Substitutions in a nanobody against a BspA family leucine-rich repeat protein

The target is a BspA family leucine-rich repeat surface protein from Prevotellaceae, or possibly one domain of it: CSALTKLDVTNFDTRNVTNIGYMFYCCSALTKLDLTNFDTRNVTDMSGMFVGCSALTMLDVTNFDTRNVTDMKLMFYGCSSLTELDLRSFDTSNVIYMDLMFVNCSSLTELDLTNFDTKNVTGMYGMFINCSSLTELDLTSFDTRNVSKMDEMFRNCSSLTELDLTSFDTRNVTEIDDMFSGCSSLTTLHCNDERIRQAYKMSGR

The starting binder is a 114-residue nanobody (VHH): QVQLVESGGGLVQAEGSLRLSCLVSGDTSNWIAIGWYRQAPGKQREFVARIELYDLTSYADSVRGRFTISKDNSKKTLYLQMGSLQPEDTAVYYCRLREDGGYWGQGTQVTVSS

A model of the two together, with the target as the first chain:
Amino acid sequence: CSALTKLDVTNFDTRNVTNIGYMFYCCSALTKLDLTNFDTRNVTDMSGMFVGCSALTMLDVTNFDTRNVTDMKLMFYGCSSLTELDLRSFDTSNVIYMDLMFVNCSSLTELDLTNFDTKNVTGMYGMFINCSSLTELDLTSFDTRNVSKMDEMFRNCSSLTELDLTSFDTRNVTEIDDMFSGCSSLTTLHCNDERIRQAYKMSGR
Amino acid sequence: QVQLVESGGGLVQAEGSLRLSCLVSGDTSNWIAIGWYRQAPGKQREFVARIELYDLTSYADSVRGRFTISKDNSKKTLYLQMGSLQPEDTAVYYCRLREDGGYWGQGTQVTVSS
């Protein structure tokens, strides 16, 4: 898929598909993708769906029905040319895995996740690695009570100046290393959790 | 179950080189990343280098240009080639594989003397 600059999927019938993981893997020359005919109501696995779609400047997923999705690992990994990404239509209430979801989304200046329901999420490893153009990130809606993996979550978010993690709870977290490595502009952290505060103090950001 | 066994550590002079190996065994079909971490006495364990899905590689800034991560799938082995070693690189180096459960090796000591 790496040489394609245009891909027509308007006749692709997804009504009975449960797994669309890695469907557009490494479509690195693709600048546009029309997904308006996708019916994702039965999809449970969207992991890696857009890995390496580094030439897309726009991606419209607002018609996706994500209510049955449990796996969003790597979904937008390497979508490095996207300047915006509207996920307000996503229902994440059944999602368990968000590991590496936005790695190298390095052209996004904002990302609205206030509609995300993370109560069932266990994996947040590296979720925002190299989101280096984000200047703010509102995670006050996140429920991290079931999260076990939180390591490297904000690695190289080098433009964030302030981060409010007062909603975060590490009661079940077993992996927390390097949460703030490379957050060179992050001078203000709002957090009551002692392990996260320690990771912030000990970082060489 | 996955097992990770590191080797190749030891004592080396400053500016010297070492190659670390990590032999991987078990079912790794669900892996998402494999890499190296290190921990100096009294310090937090820190990221060194990793290979993620689709052969994407990442390095800590402190080792970029001096260390090279690679793997040989036929030998099921992950490597870390360390060059231009400095006393600050002295640490126990751990191999790590990520999937639903995280796996760590037991570590191998690297000591860089002046």

The site lies in the target's loops. It runs from an aromatic and aliphatic patch (Tyr22, Tyr25, Val51, Leu74, Tyr77), past Lys73, Tyr97 and Tyr125, to a charged patch where Lys149 and Arg155 accompany the acids Asp151, Glu152, Glu175 and Asp178. Numbering is sequential along each chain and follows no antibody scheme. All structures and outcomes here are computed, and none has been confirmed by experiment.

1. With the starting nanobody as the working design, what does Tyr54→Trp in CDR2 do? Result: It is expected to hurt. Tyr54 rests against target Tyr22 and Tyr25, whereas the tryptophan candidate cannot be placed reliably. The larger ring may fit this patch poorly.

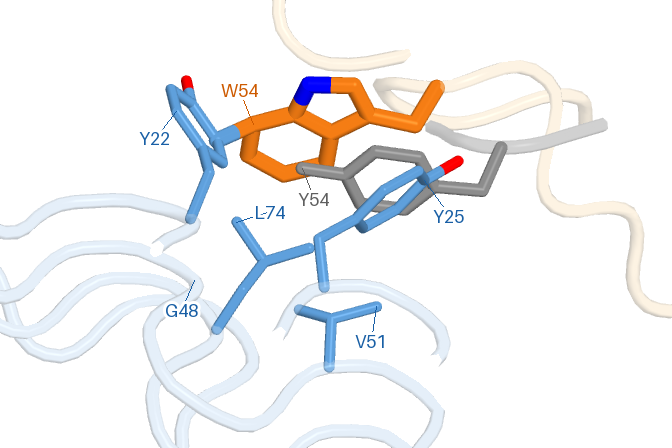
Tyr54→Trp beside target Tyr22 and Tyr25, with the old side chain gray, the new one orange and target residues blue. Each close-up shows one of several predicted models, with close polar atoms joined by dashes; the discussion ignores those that don't recur across predictions.

2. How does Ala33→Lys/Arg50→Val, in CDR1 and CDR2, fare? Result: This candidate is predicted to bind worse. Ala33 only grazes target Tyr125, while Arg50 hydrogen-bonds to that tyrosine and forms a salt bridge with target Glu152. Valine can make neither bond, and lysine adds bulk and charge, but the new pose is uncertain and neither substitution can be singled out.

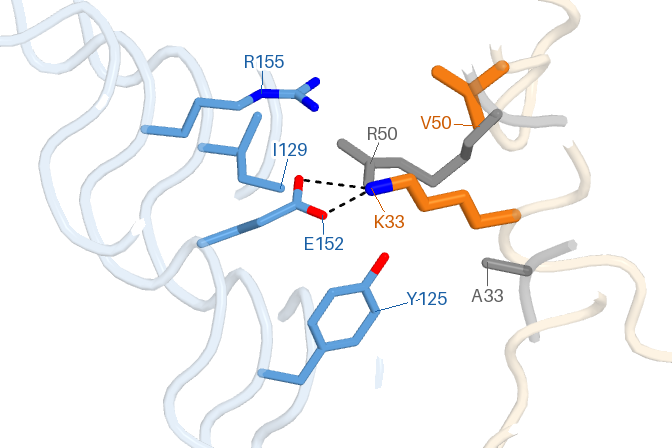
Ala33→Lys/Arg50→Val with target Tyr125, Ile129, Glu152 and Arg155.

3. What about Leu56→Arg/Asp100→Ala, in CDR2 and CDR3? Result: The pair is expected to hurt. In the working design, Leu56 lies against target Tyr77 and Asp100 against target Tyr97. The candidate has no dependable pose, so disturbed packing at either ring is only a possible cause.

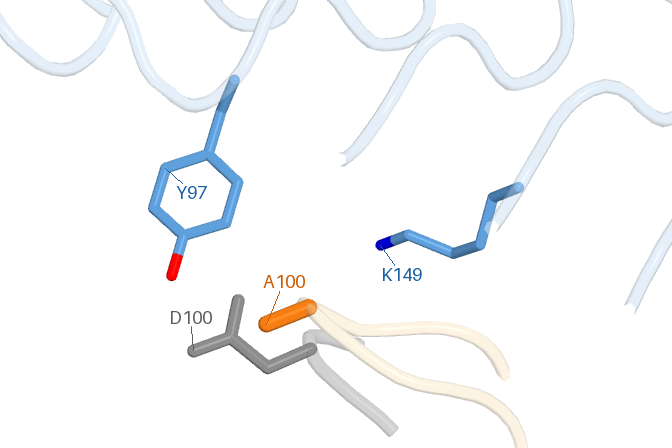
Asp100→Ala, laid onto the earlier design's pose, with target Tyr97 and Lys149.

4. What follows from Arg50→Asn alone? Result: Predicted binding is about the same, and the working design stays. Asparagine makes no steady contact, giving up the bonds to target Tyr125 and Glu152, and binder Arg98 stops packing against target Lys149. A positive charge near target Arg155 also disappears, which may offset those losses.

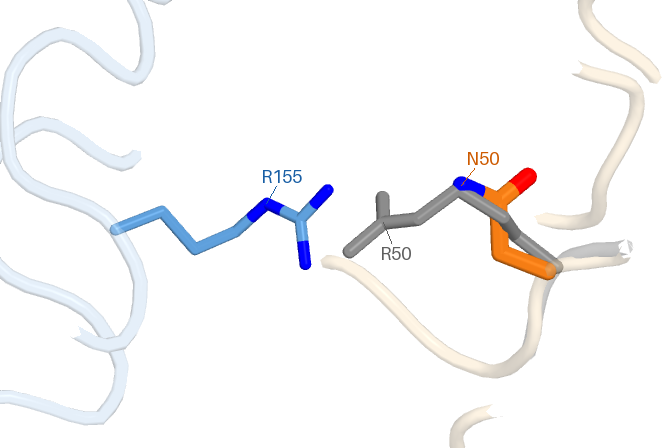
Arg50→Asn near target Arg155, with the old binder laid onto the new pose.

5. How does Glu52→Asp/Gly102→Asp, in CDR2 and CDR3, compare? Result: It is predicted to bind better and becomes the working design. The shorter Asp52 keeps the hydrogen bond and packing with target Tyr77. Asp102 sits near the like charge of target Glu175, where glycine had no lasting contact. The pose shifts: binder Arg50 gains a salt bridge to target Asp151, and binder Tyr54 and Leu56 gain packing against target Tyr77 and Ile129, respectively. Binder Tyr37, Phe47 and Arg50 lose interactions with target Glu152, Arg155 and Tyr125, in that order. The new seating may explain the gain, but neither substitution can take sole credit.

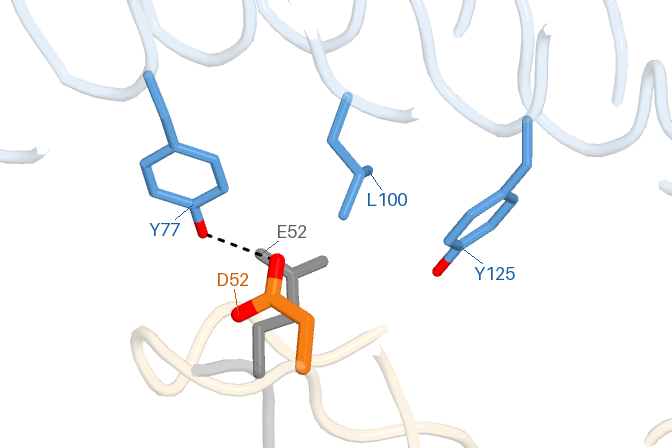
Glu52→Asp with target Tyr77, Leu100 and Tyr125.

6. What does Asp52→Asn do? Result: It is expected to hurt badly. Asp52 packs against and hydrogen-bonds to target Tyr77, and with asparagine the binder finds no convincing position. The two side chains are similar in size and glutamate also made these contacts, so the carboxylate probably matters, perhaps as a stronger acceptor for the tyrosine hydroxyl.

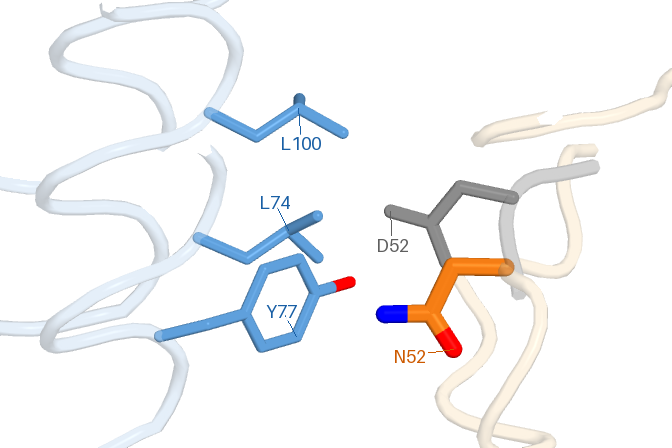
Asp52→Asn with target Leu74, Tyr77 and Leu100.

7. What does the same exchange do in CDR3, as Asp100→Asn? Result: The candidate is predicted to bind far better, and the substitution is carried forward. Asn100 still lies against target Tyr97 and adds a hydrogen bond to target Lys73. Elsewhere, binder Ile32 gains packing with target Leu100, binder Arg50 recovers its hydrogen bond to target Tyr125, and binder Arg98 sheds a like-charge approach to target Lys149. A neutral amide may be easier to bury beside an aromatic ring than a charged acid.

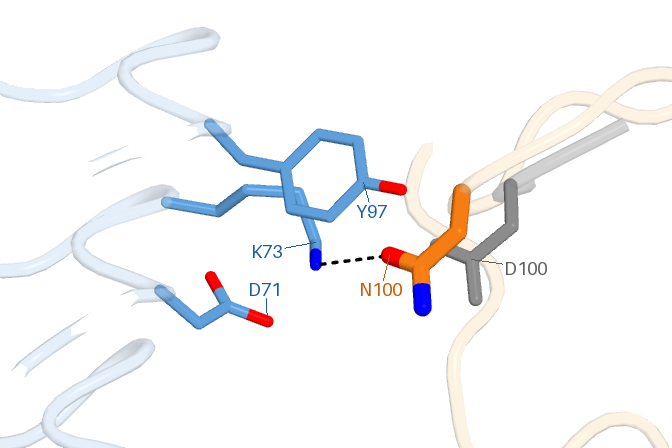
Asp100→Asn with target Asp71, Lys73 and Tyr97.

8. How does Asn30→Asp/Tyr59→Trp, in CDR1 and CDR2, fare? Result: Much worse binding is predicted. Binder residue 30 only brushes target Lys73 before and after, and Trp59 loses the tyrosine's faint contact with target Asp178. These small changes do not explain so large an effect.

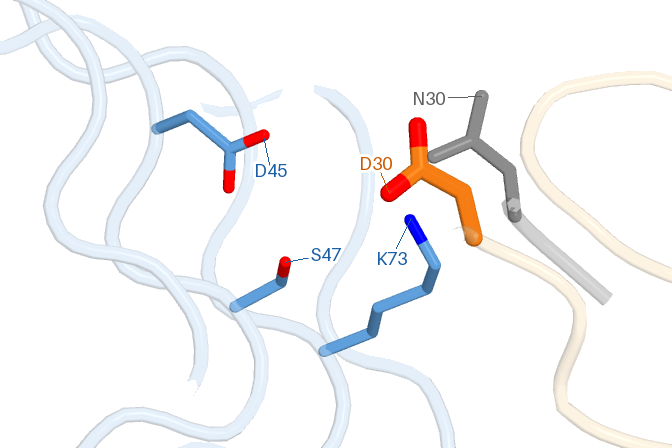
Asn30→Asp with target Asp45, Ser47 and Lys73.

9. What comes of Tyr54→Phe/Gly101→Thr, in CDR2 and CDR3? Result: The pair is expected to help, and both join the working design. Phe54 covers the same target residues as the tyrosine did: Tyr25, Val51, Leu74 and Tyr77. Binder residue 101 has no stable target contact in either form. Dropping a hydroxyl may suit this hydrophobic patch, or threonine may stiffen the loop, but the two effects are not separated.

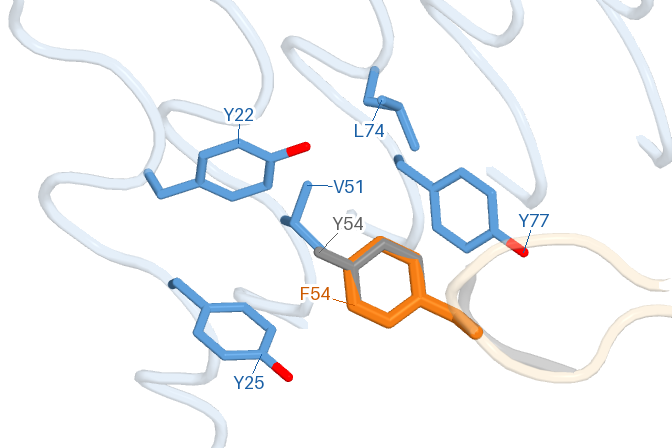
Tyr54→Phe with target Tyr25, Val51, Leu74 and Tyr77.

10. What about Asn30→Asp/Arg50→His? Result: This candidate is predicted to bind far worse. His50 hydrogen-bonds to target Tyr125 and Glu152 but lacks arginine's salt bridges to Asp151 and Glu152. Asp30 loses the light touch on target Lys73, and binder Tyr37 and Arg98 lose their bonds to target Glu175. Weaker charge pairing is a plausible cause, although Asn30→Asp was also in candidate 8 and may contribute.

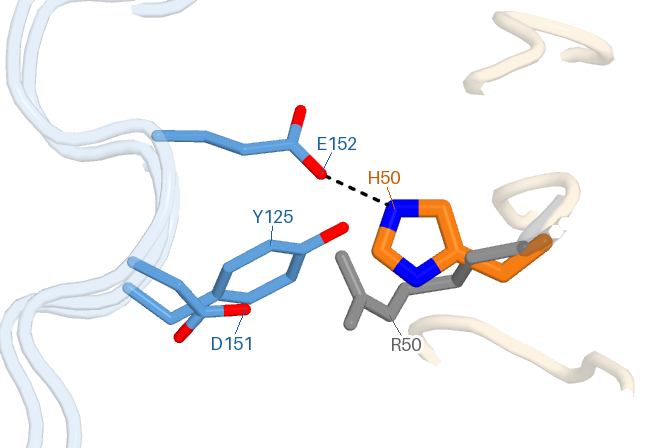
Arg50→His with target Tyr125, Asp151 and Glu152.

11. How does Arg50→Lys compare? Result: It is expected to hurt. Lysine keeps the packing against target Tyr125 and the salt bridges to Asp151 and Glu152, while binder Arg96 comes near the like charge of target Lys149. The contacts explain little. Arginine's broad, flat head may span the acids better in this pose, though it was dispensable in the starting design.

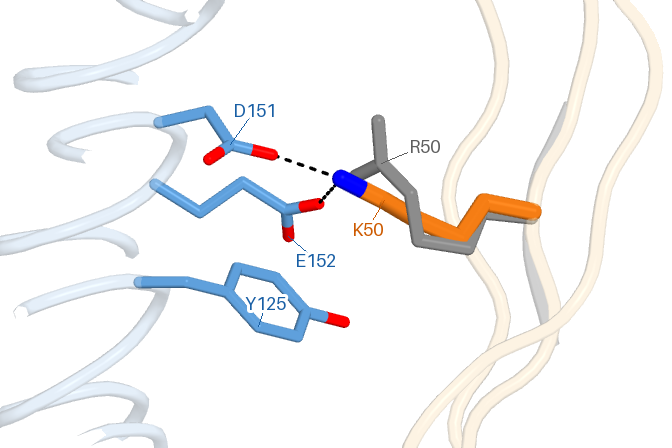
Arg50→Lys with target Tyr125, Asp151 and Glu152.

12. What does Phe54→Tyr/Arg98→Glu, in CDR2 and CDR3, do? Result: Predicted binding is far worse. Phe54 covers the target's hydrophobic patch, and Arg98 packs against target Lys149 while forming salt bridges with Asp151 and Glu175. No trustworthy pose emerges for the candidate. Those acids would probably repel a glutamate, though the restored hydroxyl at position 54 may also cost something.

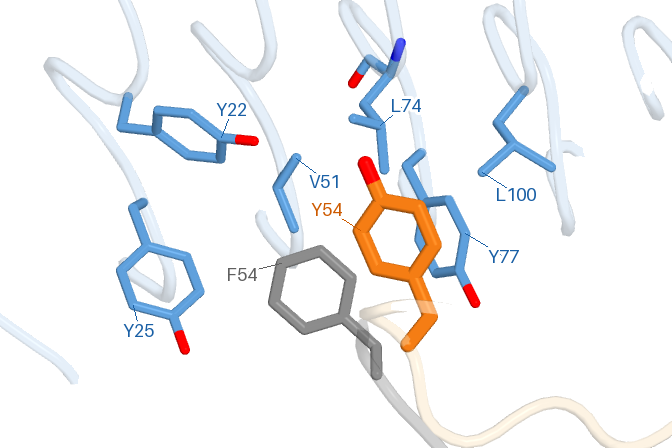
Phe54→Tyr, laid onto the earlier design's pose, with target Tyr25, Val51, Leu74 and Tyr77.

13. How does Leu56→Tyr/Ser58→Asn, both in CDR2, fare? Result: The pair is expected to hurt greatly. Tyr56 retains leucine's contact with target Ile129 and adds a hydrogen bond to target Arg155. Asn58 keeps serine's hydrogen bonds to target Glu152 and Arg155 and adds one to Asp178. Binder Arg64 comes close to the like-charged target Arg155, but otherwise the richer contacts give little clue to the loss.

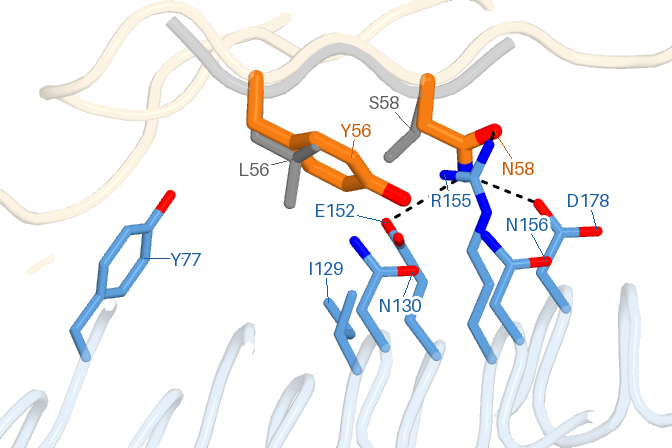
Leu56→Tyr/Ser58→Asn with target Ile129, Glu152, Arg155 and Asp178.

14. What follows from Leu53→Val/Ser58→Arg, also in CDR2? Result: The candidate is predicted to bind much worse. Val53 packs against target Leu74, whereas leucine only skimmed target Tyr22. Arg58 trades serine's hydrogen bonds for packing and a salt bridge to target Asp178, bringing its charge close to target Arg155. Binder Tyr37 also loses its bond to target Glu175. Together with candidate 13, this hints that position 58 prefers a small residue, though neither isolates it.

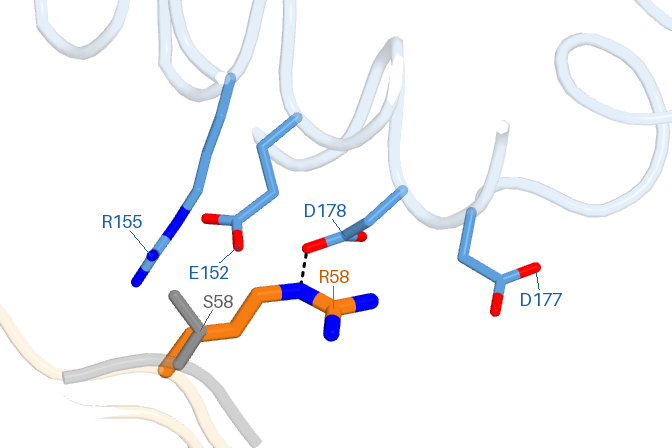
Ser58→Arg with target Glu152, Arg155, Asp177 and Asp178.

15. What comes of Phe54→Tyr/Arg98→His? Result: It is expected to hurt severely. Tyr54 touches the same target residues as phenylalanine, but His98 hardly reaches target Lys149 and Asp151, and arginine's salt bridges to target Asp151 and Glu175 are gone. Their loss seems the likelier cause, with the caveat that position 54 changes too.

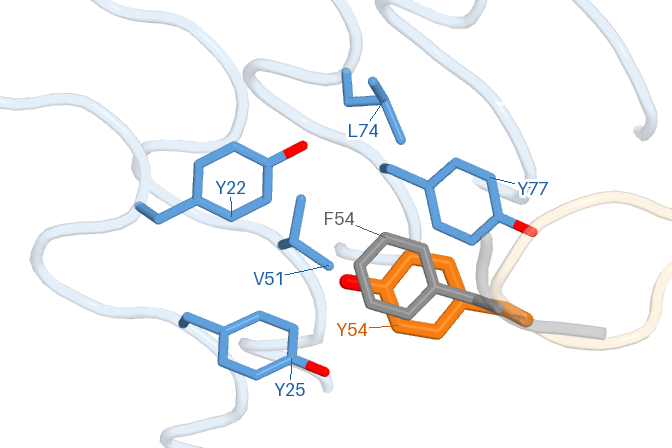
Phe54→Tyr with target Tyr25, Val51, Leu74 and Tyr77.

The best design overall is candidate 9, which carries Glu52→Asp/Tyr54→Phe/Asp100→Asn/Gly101→Thr/Gly102→Asp. Its interface is confidently modelled, and it is predicted to bind far better than the start.

Its sequence is: QVQLVESGGGLVQAEGSLRLSCLVSGDTSNWIAIGWYRQAPGKQREFVARIDLFDLTSYADSVRGRFTISKDNSKKTLYLQMGSLQPEDTAVYYCRLRENTDYWGQGTQVTVSS

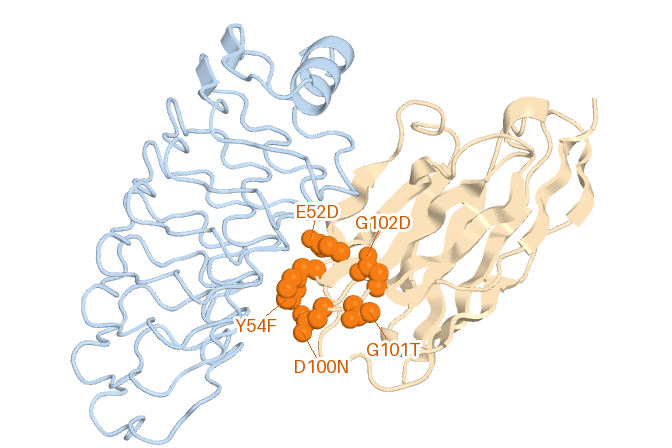
The whole final complex, with the target pale blue, the binder pale orange and side chains that differ from the start as orange spheres.

Over the target's aromatic and aliphatic surface, the predictions favor a compact ring at binder position 54 (phenylalanine in the best design), an acid at 52 for target Tyr77, and a neutral amide at 100 for target Lys73 and Tyr97. Binder Ile32 and Leu56 add hydrophobic packing against target Leu100 and Ile129.

At the charged patch, they favor arginines at binder positions 50 and 98 facing target Asp151, Glu152 and Glu175. Binder Tyr37 and Arg96 also hold Glu175, the small Ser58 links target Glu152 and Arg155, and Asp102 pairs with target Lys149 in the final model.

The predictions argue against tryptophan at 54, asparagine at 52 and lysine at 50. On the weaker evidence of paired substitutions, they also discourage replacing Arg98, enlarging Ser58 or placing an acid at binder position 30.